# Designing a minibinder against a peptidase inhibitor I78 family protein

The target is a peptidase inhibitor I78 family protein from Sphingomonadales.

Target sequence: MRMAIVGLMMLGLSACAGAGSEGPATPPATAEGPCRNDGLDGFTGQKASAEVGAALLKASGAKTLRWGGPGMAMTMDFRPDRLTVSYDDAMVITSARCG

Starting binder: SIMGKAILKLVNKFIKDFDKLAKKNGFEEKYVKIGTRILKALKLNVQTAEDEFFMDFLNYAEFNIKAKIVPKKMLDFFIKNLDKAKKKVKKLSQ

This is the structural model for those sequences.
């Protein structure tokens, strides 16, 4: 149900006031798992470590975290309970996103 | 967990043995870098994961080494060590 992020178009109208929902819908994805993307931006720039990984799991609500280093392939499967976290050769986190 | 400690021990040995293999065979740095990146990710994933996900991460490491062009001795070494770890996960899951 990704639809519909068409409600995104309503952001300029303070979408909390009735974005056209079909397109999303409909708010959070209806097949949502426990993983949420909110509030993860602050981890970019931190060192990839088991300790930061535990903090990422807690912040996202994910059941599992997959670290992907530079040059490593991403699988195309979607997992609503997984946080996928990338880092560079300096072991610095470059992105964190549910999937 | 008992499995987590056992698998992490195997992964740490895998890393040490890869360093030795690379020096013994004189692998070019570009190949050593590929192997090192995969093993660092495997270690982090094992350190971060619950036991039920360990097989997934061993399969992920295998997928990545097979997707690269690397010396045959390096590929064979990776497959041998990943299979050892997979067997340990299966044994400890019984």
């Amino acid at each position: 149900m990704r639809m519909a992020i068409v409600g995104l178009m309503m952001l300029g109208l303070s979408a909390c006031a009735g974005a056209g929902s079909e397109g999303p819908a409909t708010p959070p994805a209806t097949a949502e798992g426990p993983c949420r993307n909110d509030g993860l931006d602050g981890f970019t720039g931190q060192k990839a470590s088991a300790e930061v990984g535990a903090a990422l799991l807690k912040a996202s609500g994910a059941k599992t975290l997959r670290w992907g280093g530079p040059g490593m392939a991403m699988t195309m499967d979607f997992r609503p309970d997984r946080l996928t976290v990338s880092y560079d050769d300096a072991m610095v986190i470059t992105s964190a996103r549910c999937g | 967990s008992i499995m987590g400690k056992a698998i992490l021990k195997l992964v740490n040995k895998f890393i040490k043995d890869f360093d030795k293999l690379a020096k013994k065979n004189g692998f070019e740095e570009k190949y050593v870098k590929i192997g090192t990146r995969i093993l660092k990710a495997l270690k982090l994933n094992v350190q971060t994961a619950e036991d039920e996900f360990f097989m997934d991460f061993l399969n992920y490491a295998e997928f990545n080494i097979k997707a690269k062009i690397v010396p045959k001795k390096m590929l064979d070494f990776f497959i041998k060590n990943l299979d050892k770890a997979k067997k340990k996960v299966k044994k400890l899951s019984q």

Every structure and binding outcome here is a computed prediction, and nothing has been measured.

## Binder helix 2 and the surface around target Trp67

Q: Binder Lys40, on helix 2, only grazes target Tyr87 and Met91. What does K40R do to predicted affinity?

A: It leaves it about unchanged. Arginine rests against target Met91, but exchanging one long, positive side chain for another apparently adds little. Only improvements are carried forward, so the starting design remains the running best.

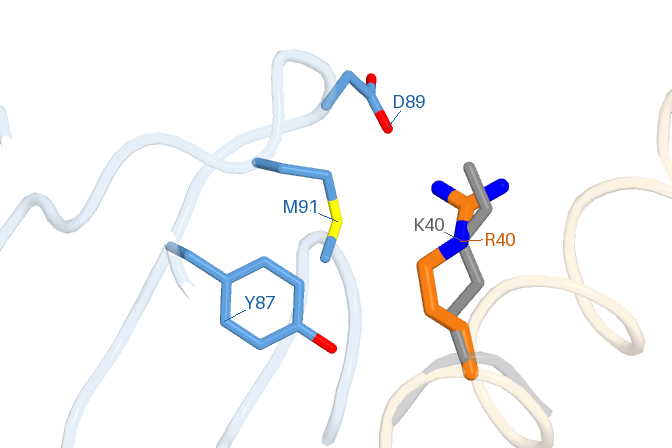
K40R beside target Tyr87, Asp89 and Met91, with the old side chain gray, the new one orange and target residues blue. Throughout, dashed lines are the polar contacts of just the one model drawn; a bond that most other predictions lack is treated as absent in the text.

Q: On helix 2, binder Leu44 nestles among target Ala48, Ser49, Trp67, Tyr87 and Met91. Binder Thr48 touches target Gly53 and Leu65 and hydrogen-bonds to Trp67. Should we expect L44I/T48K to boost binding?

A: No, expect a steep decline. The mutant cannot be placed reliably on the target, so its contacts are unknown. Altered branching at 44 or a long, charged lysine at 48 could each spoil the fit.

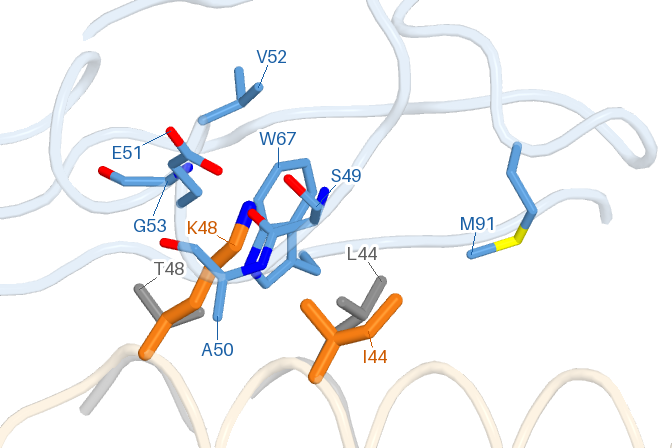
L44I/T48K overlaid on the earlier design's pose, near target Ser49, Gly53, Trp67 and Met91.

Q: Binder Tyr60, on helix 3, lies against target Arg66 and Met72 and hydrogen-bonds to the Ala73 backbone, while binder Leu44 occupies the pocket beside target Trp67. Would you expect L44Q/Y60F to destabilise the complex?

A: Yes, the complex is likely destabilised. Gln44 hydrogen-bonds to target Tyr87 and the Ala48 backbone, and Phe60 meets target Arg66, Gly68, Met72 and Met74. However, binder Ala41 and Thr48 lose their hydrogen bonds to the target. A polar amide may be a poor substitute in a largely hydrophobic pocket.

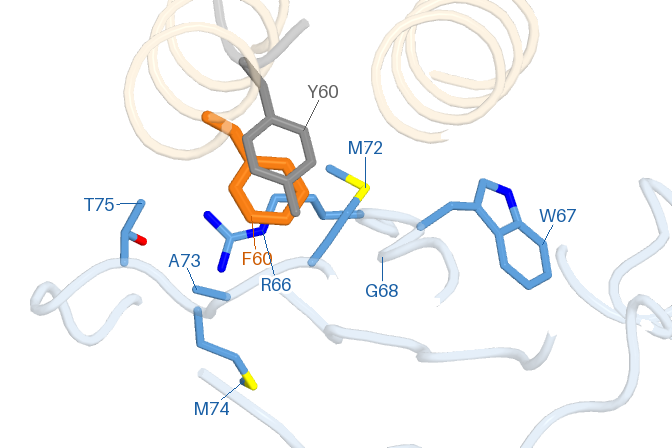
Y60F near target Arg66, Gly68, Met72 and Met74.

Q: Binder Asn45, on helix 2, touches target Arg66 and Trp67 and hydrogen-bonds to the Trp67 backbone. True or false: compared with the running best, N45V changes predicted binding very little.

A: False; predicted binding deteriorates sharply. Valine still touches target Trp67, but its side chain cannot form hydrogen bonds, which probably leaves that stretch of backbone without a partner.

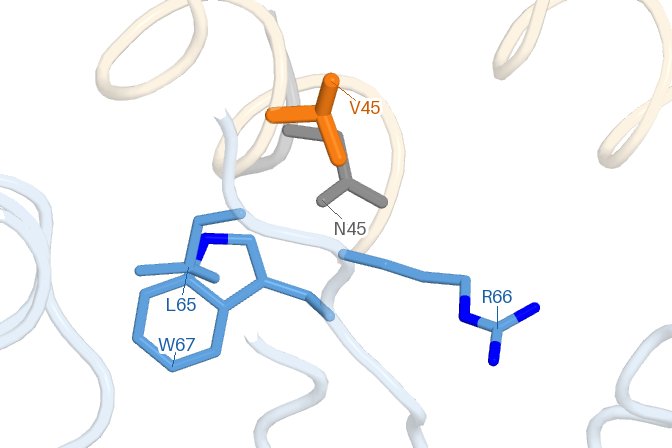
N45V beside target Leu65, Arg66 and Trp67.

## Binder helix 3 and its neighbours

Q: Binder Phe53, on helix 3, leans on target Thr64. Would the F53H mutant be predicted to bind less well than the running best?

A: No, about as well. Histidine keeps the contact, suggesting that this spot does not need a strongly hydrophobic ring.

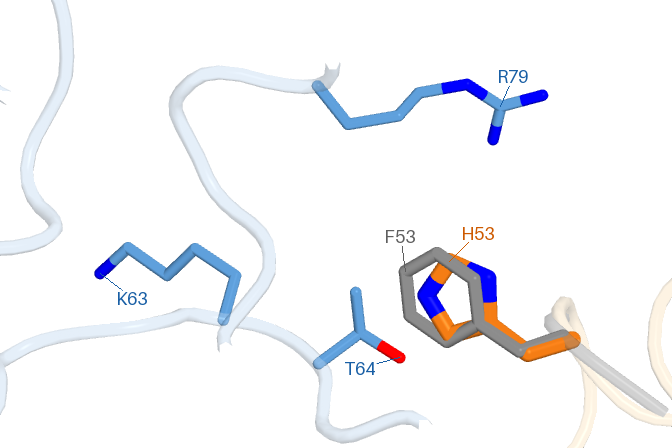
F53H near target Lys63, Thr64 and Arg79.

Q: Binder Ala41, on helix 2, touches target Met72, and its backbone hydrogen-bonds to target Tyr87. Binder Tyr60 contacts target Arg66, Met72 and Ala73. Can A41G/Y60M be regarded as beneficial for modelled engagement of the target?

A: No, it is inconsequential. Glycine keeps the backbone bond, methionine reaches target Met74, and binder Lys33 gains a salt bridge to target Asp89. These gains may offset the packing lost on target Met72.

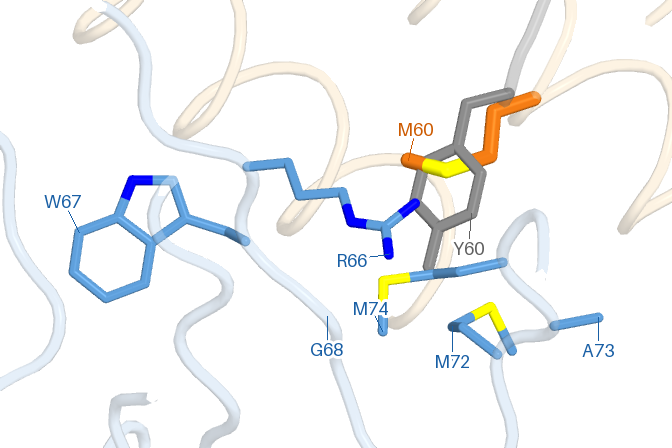
Y60M near target Arg66, Met72, Ala73 and Met74.

Q: Binder Asn64, on helix 3, touches target Met72 and hydrogen-bonds to the Ala73 backbone, while binder Phe53 meets target Thr64. What does F53N/N64S do to predicted affinity?

A: It leaves it much the same. Asn53 hydrogen-bonds to target Thr64, and Ser64 preserves the backbone bond. Binder Tyr60 trades target Arg66 and Ala73 for Met74 and Thr75. Small polar residues seem adequate at both mutated sites.

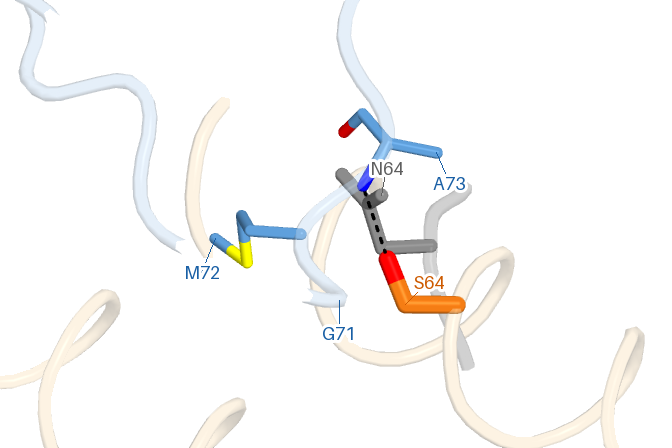
N64S beside target Gly71, Met72 and Ala73.

## The target's Trp67 pocket and nearby charges

Q: Binder Ile38, on helix 2, just brushes target Met72, while binder Leu44 reaches across the target's Trp67 pocket. Should we expect I38L/L44I to boost binding?

A: No, expect a decline. Leu38 settles against target Met72, but Ile44 retains only target Trp67. Isoleucine branches closer to the backbone than leucine, so it may be greasy enough yet poorly shaped for the pocket.

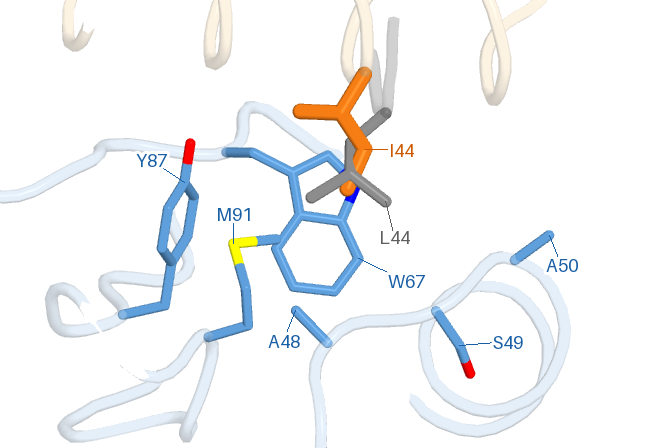
L44I among target Ala48, Ser49, Trp67, Tyr87 and Met91.

Q: On helix 3, binder Phe53 and Phe57 rest on target Thr64 and Arg66, respectively. Would you expect F53E/F57E to destabilise the complex?

A: No, predicted stability stays about the same. Both glutamates keep those partners, and Glu57 adds a salt bridge to target Arg66. The cost of stripping water from the charges may cancel their attraction.

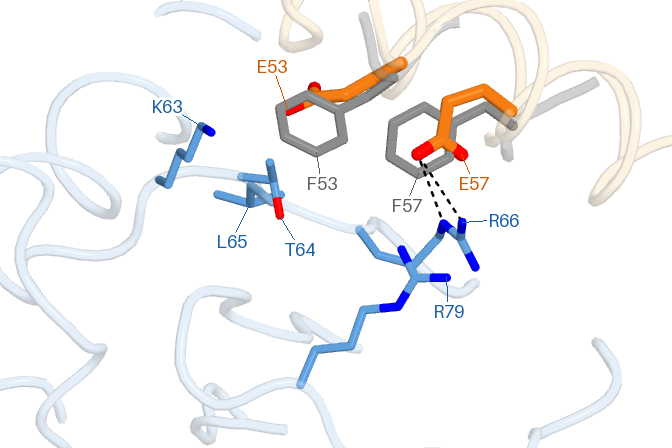
F53E/F57E near target Thr64, Arg66 and Arg79.

Q: Binder Arg37, on helix 2, touches target Pro70 and forms a salt bridge with Asp89, while binder Leu44 fills the target's Trp67 pocket. True or false: R37Q/L44T changes predicted binding very little.

A: False; predicted binding deteriorates greatly. Gln37 still touches target Pro70 and now hydrogen-bonds to Asp89. Thr44 reaches only target Trp67, and binder Thr48 loses its hydrogen bond to that residue. An underfilled pocket is the likely problem, though the mutations are not separated.

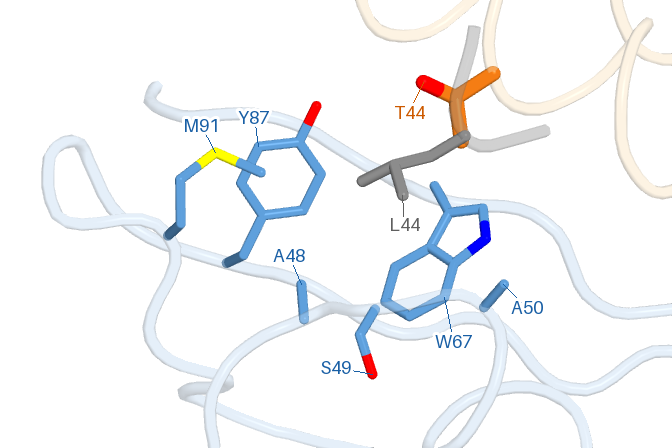
L44T among target Ala48, Trp67, Tyr87 and Met91.

Q: Binder Arg37 pairs with target Asp89, and binder Asn45 bonds to the target's Trp67 backbone. Would the R37M/N45D mutant be predicted to bind less well than the running best?

A: No, about as well. Met37 gives up the salt bridge and lies against target Gly69 and Met72. Asp45 keeps the backbone hydrogen bond, probably because it closely matches asparagine in size and shape.

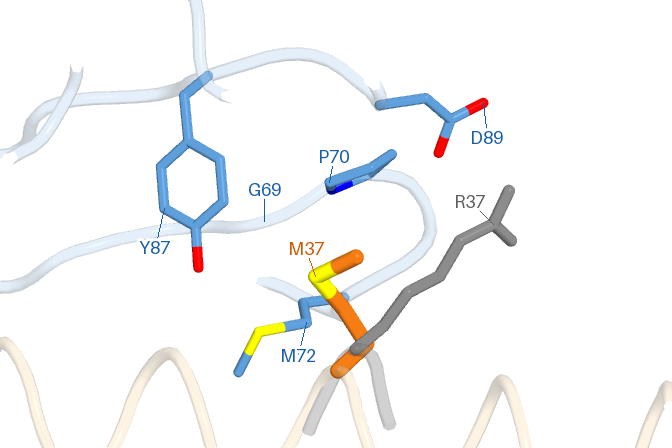
R37M near target Gly69, Pro70, Met72 and Asp89.

Q: Binder Arg37 contacts target Pro70 and Asp89, and a turn along the helix, Ala41 contacts target Met72 and Tyr87. Can R37K/A41L be regarded as beneficial for modelled engagement?

A: No, it is detrimental. Lysine keeps the salt bridge, and leucine touches target Trp67, Gly68, Met72 and Tyr87. Yet binder Asn45 loses target Arg66, and binder Tyr60 loses target Met72. The added bulk may displace its neighbours.

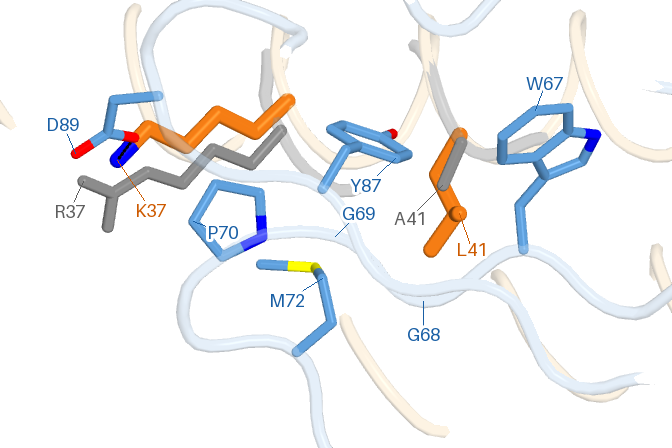
R37K/A41L near target Trp67, Met72, Tyr87 and Asp89.

## Both binder helices, along target Leu65 to Thr75

Q: Binder Thr48 hydrogen-bonds to target Trp67, and binder Asn64 to the target's Ala73 backbone. What does T48Q/N64Y do to predicted affinity?

A: It lowers it greatly. Gln48 preserves threonine's contacts, whereas Tyr64 touches target Met72 without the backbone bond. Binder Phe63 also leaves target Ala73, and binder Lys68 loses its bond to the target's Gly71 backbone. Tyrosine may prise this loop away, although glutamine could contribute to the decline.

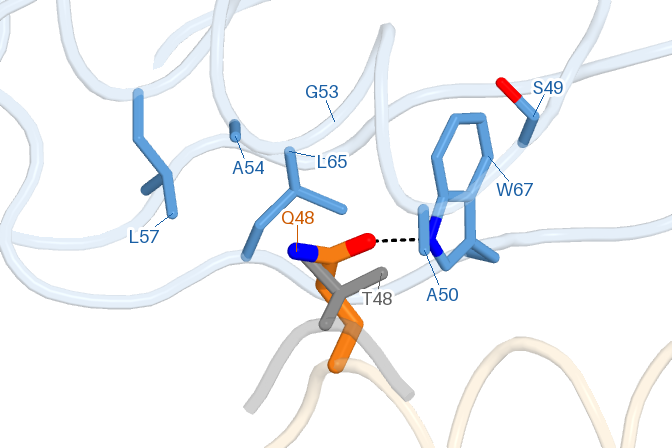
T48Q near target Gly53, Leu57, Leu65 and Trp67.

Q: Binder Leu44 sits in the target's Trp67 pocket, and binder Tyr60 lies across target Arg66 and Met72. Should we expect L44W/Y60I to boost binding?

A: No, expect a large decline. Trp44 touches only target Ser49 and Trp67, while Ile60 shifts to target Met74 and Thr75. Binder Ala41 and Thr48 lose their hydrogen bonds to the target, suggesting that tryptophan is too large for helix 2 to seat closely.

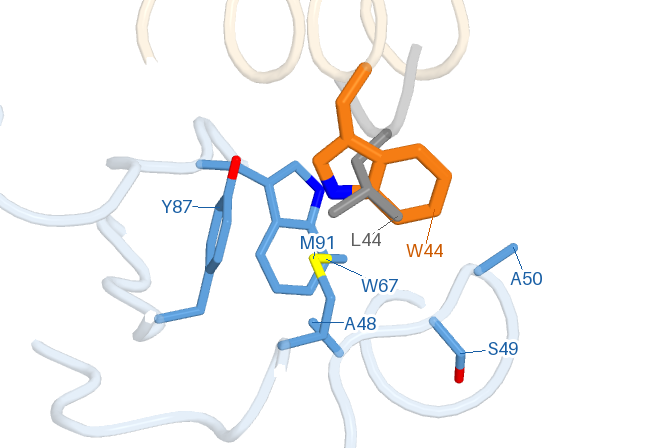
L44W among target Ser49, Trp67, Tyr87 and Met91.

Q: Binder Ala41 and Tyr60 both touch target Met72, and the tyrosine also meets target Arg66. Would you expect A41S/Y60R to destabilise the complex?

A: Yes, it is predicted to be much less stable. Ser41 and Arg60 keep the hydrogen bonds to target Tyr87 and Ala73, but neither rests on Met72. Arg60 also brings positive charge close to target Arg66, which loses contact with binder Asn45 and Phe57. Repulsion is a plausible cause, though serine may share the blame.

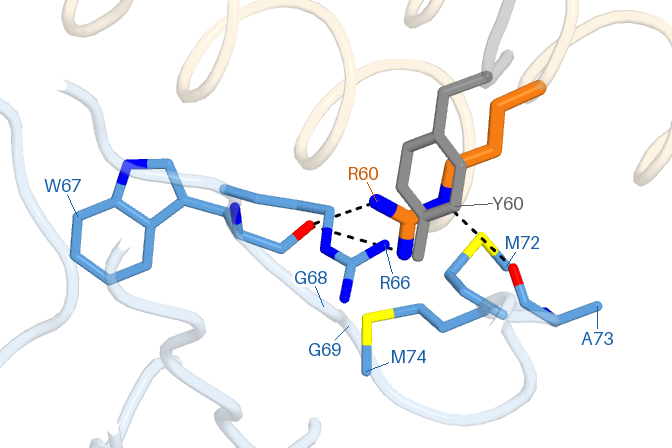
Y60R near target Arg66, Met72 and Ala73.

Q: Binder Asn45 lies beside target Arg66 and bonds to the Trp67 backbone. True or false: N45R changes predicted binding very little.

A: False; predicted binding deteriorates severely. Arginine keeps the backbone bond, but binder Ala41, Thr48 and Phe53 lose contacts with target Tyr87, Gly53 and Thr64, respectively. The bond alone seems insufficient: a long, positive side chain probably fits poorly beside target Arg66.

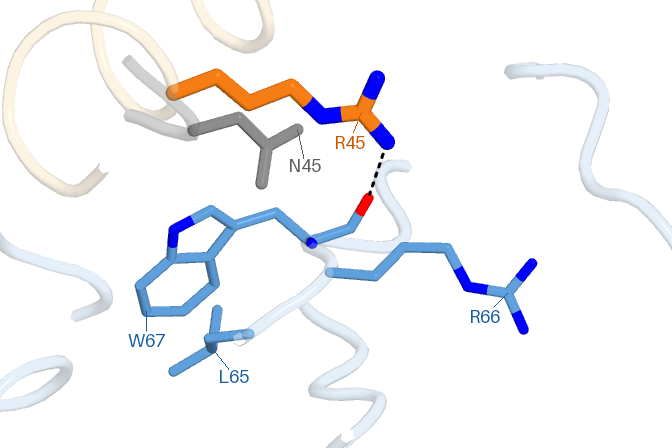
N45R beside target Leu65, Arg66 and Trp67.

Q: Binder Tyr60 touches target Arg66 and Met72 and bonds to the Ala73 backbone. Would the Y60F mutant be predicted to bind less well than the running best, still the starting design?

A: No, it is predicted to bind better, and it becomes the running best. Phe60 gives up the hydrogen bond, keeps target Arg66 and Met72, and adds Met74. This methionine-lined patch appears to prefer a ring without a hydroxyl. The result also points to L44Q as the liability in L44Q/Y60F.

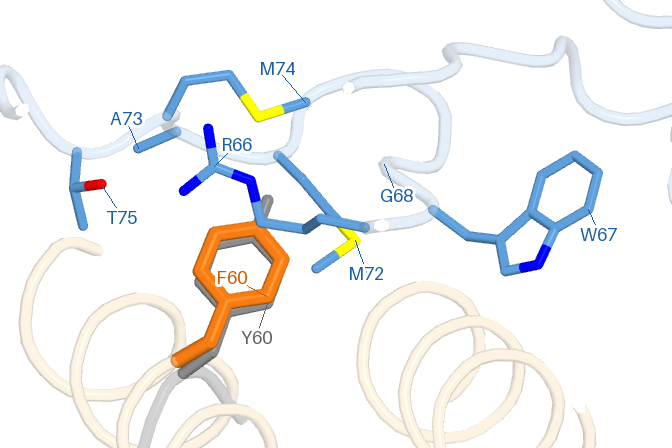
Y60F near target Arg66, Met72, Ala73 and Met74.

Q: Binder Gly4, on helix 1, has no lasting target contact, while binder Phe57 rests on target Arg66. Added to Y60F, can G4K/F57H be regarded as beneficial for modelled engagement?

A: Yes, it is beneficial, and both mutations are kept. His57 stays against target Arg66, Lys4 has no consistent target partner, and binder Phe63 gains target Met74. These contacts do not clearly explain the gain. Lysine may steady the helix better than glycine, but neither mutation can be credited alone.

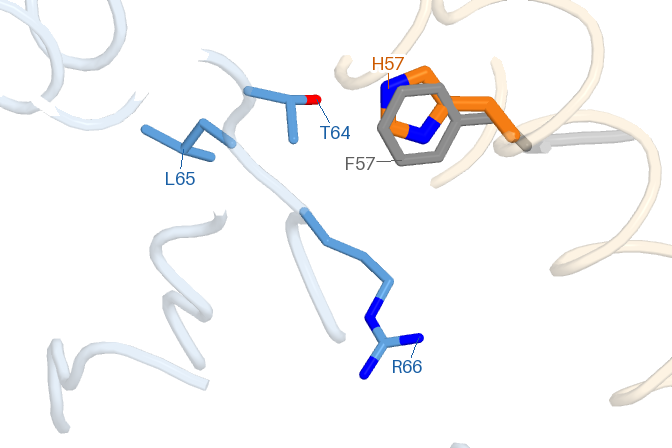
F57H beside target Thr64, Leu65 and Arg66.

## The whole interface

The best design carries G4K/F57H/Y60F. It is predicted to bind far better than the start, with a confidently modelled interface.

Final binder: SIMKKAILKLVNKFIKDFDKLAKKNGFEEKYVKIGTRILKALKLNVQTAEDEFFMDHLNFAEFNIKAKIVPKKMLDFFIKNLDKAKKKVKKLSQ

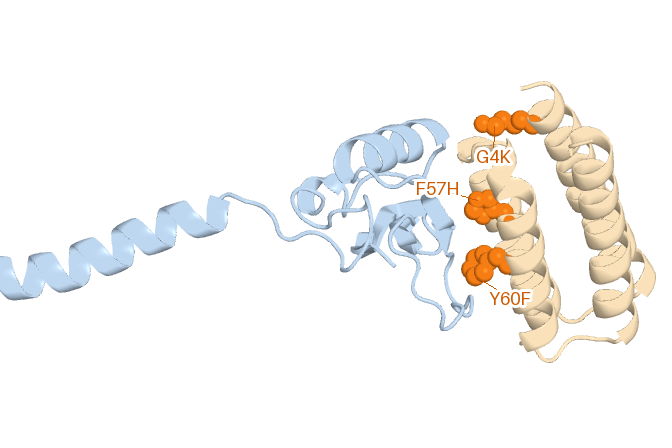
The final complex, with the target pale blue, the binder pale orange and the G4K/F57H/Y60F side chains as orange spheres.

On binder helix 2, the predictions favor a close fit around target Trp67: leucine at 44, a short hydrogen-bonding residue such as asparagine or aspartate at 45, and a small residue at 41. Thr48 is worth keeping, although its replacements appear only in double mutants.

On binder helix 3, they favor phenylalanine at 60 against target Arg66, Met72 and Met74, and a compact polar residue at 64 to bond with the target's Ala73 backbone. Binder positions 37, 40, 53 and 57 appear more permissive, with His57 favored together with Lys4.

The predictions argue against valine or arginine at binder position 45. Less directly, the double mutants warn against reshaping Leu44, adding bulk at 41, 48 or 64, and placing a positive charge at 60 beside target Arg66.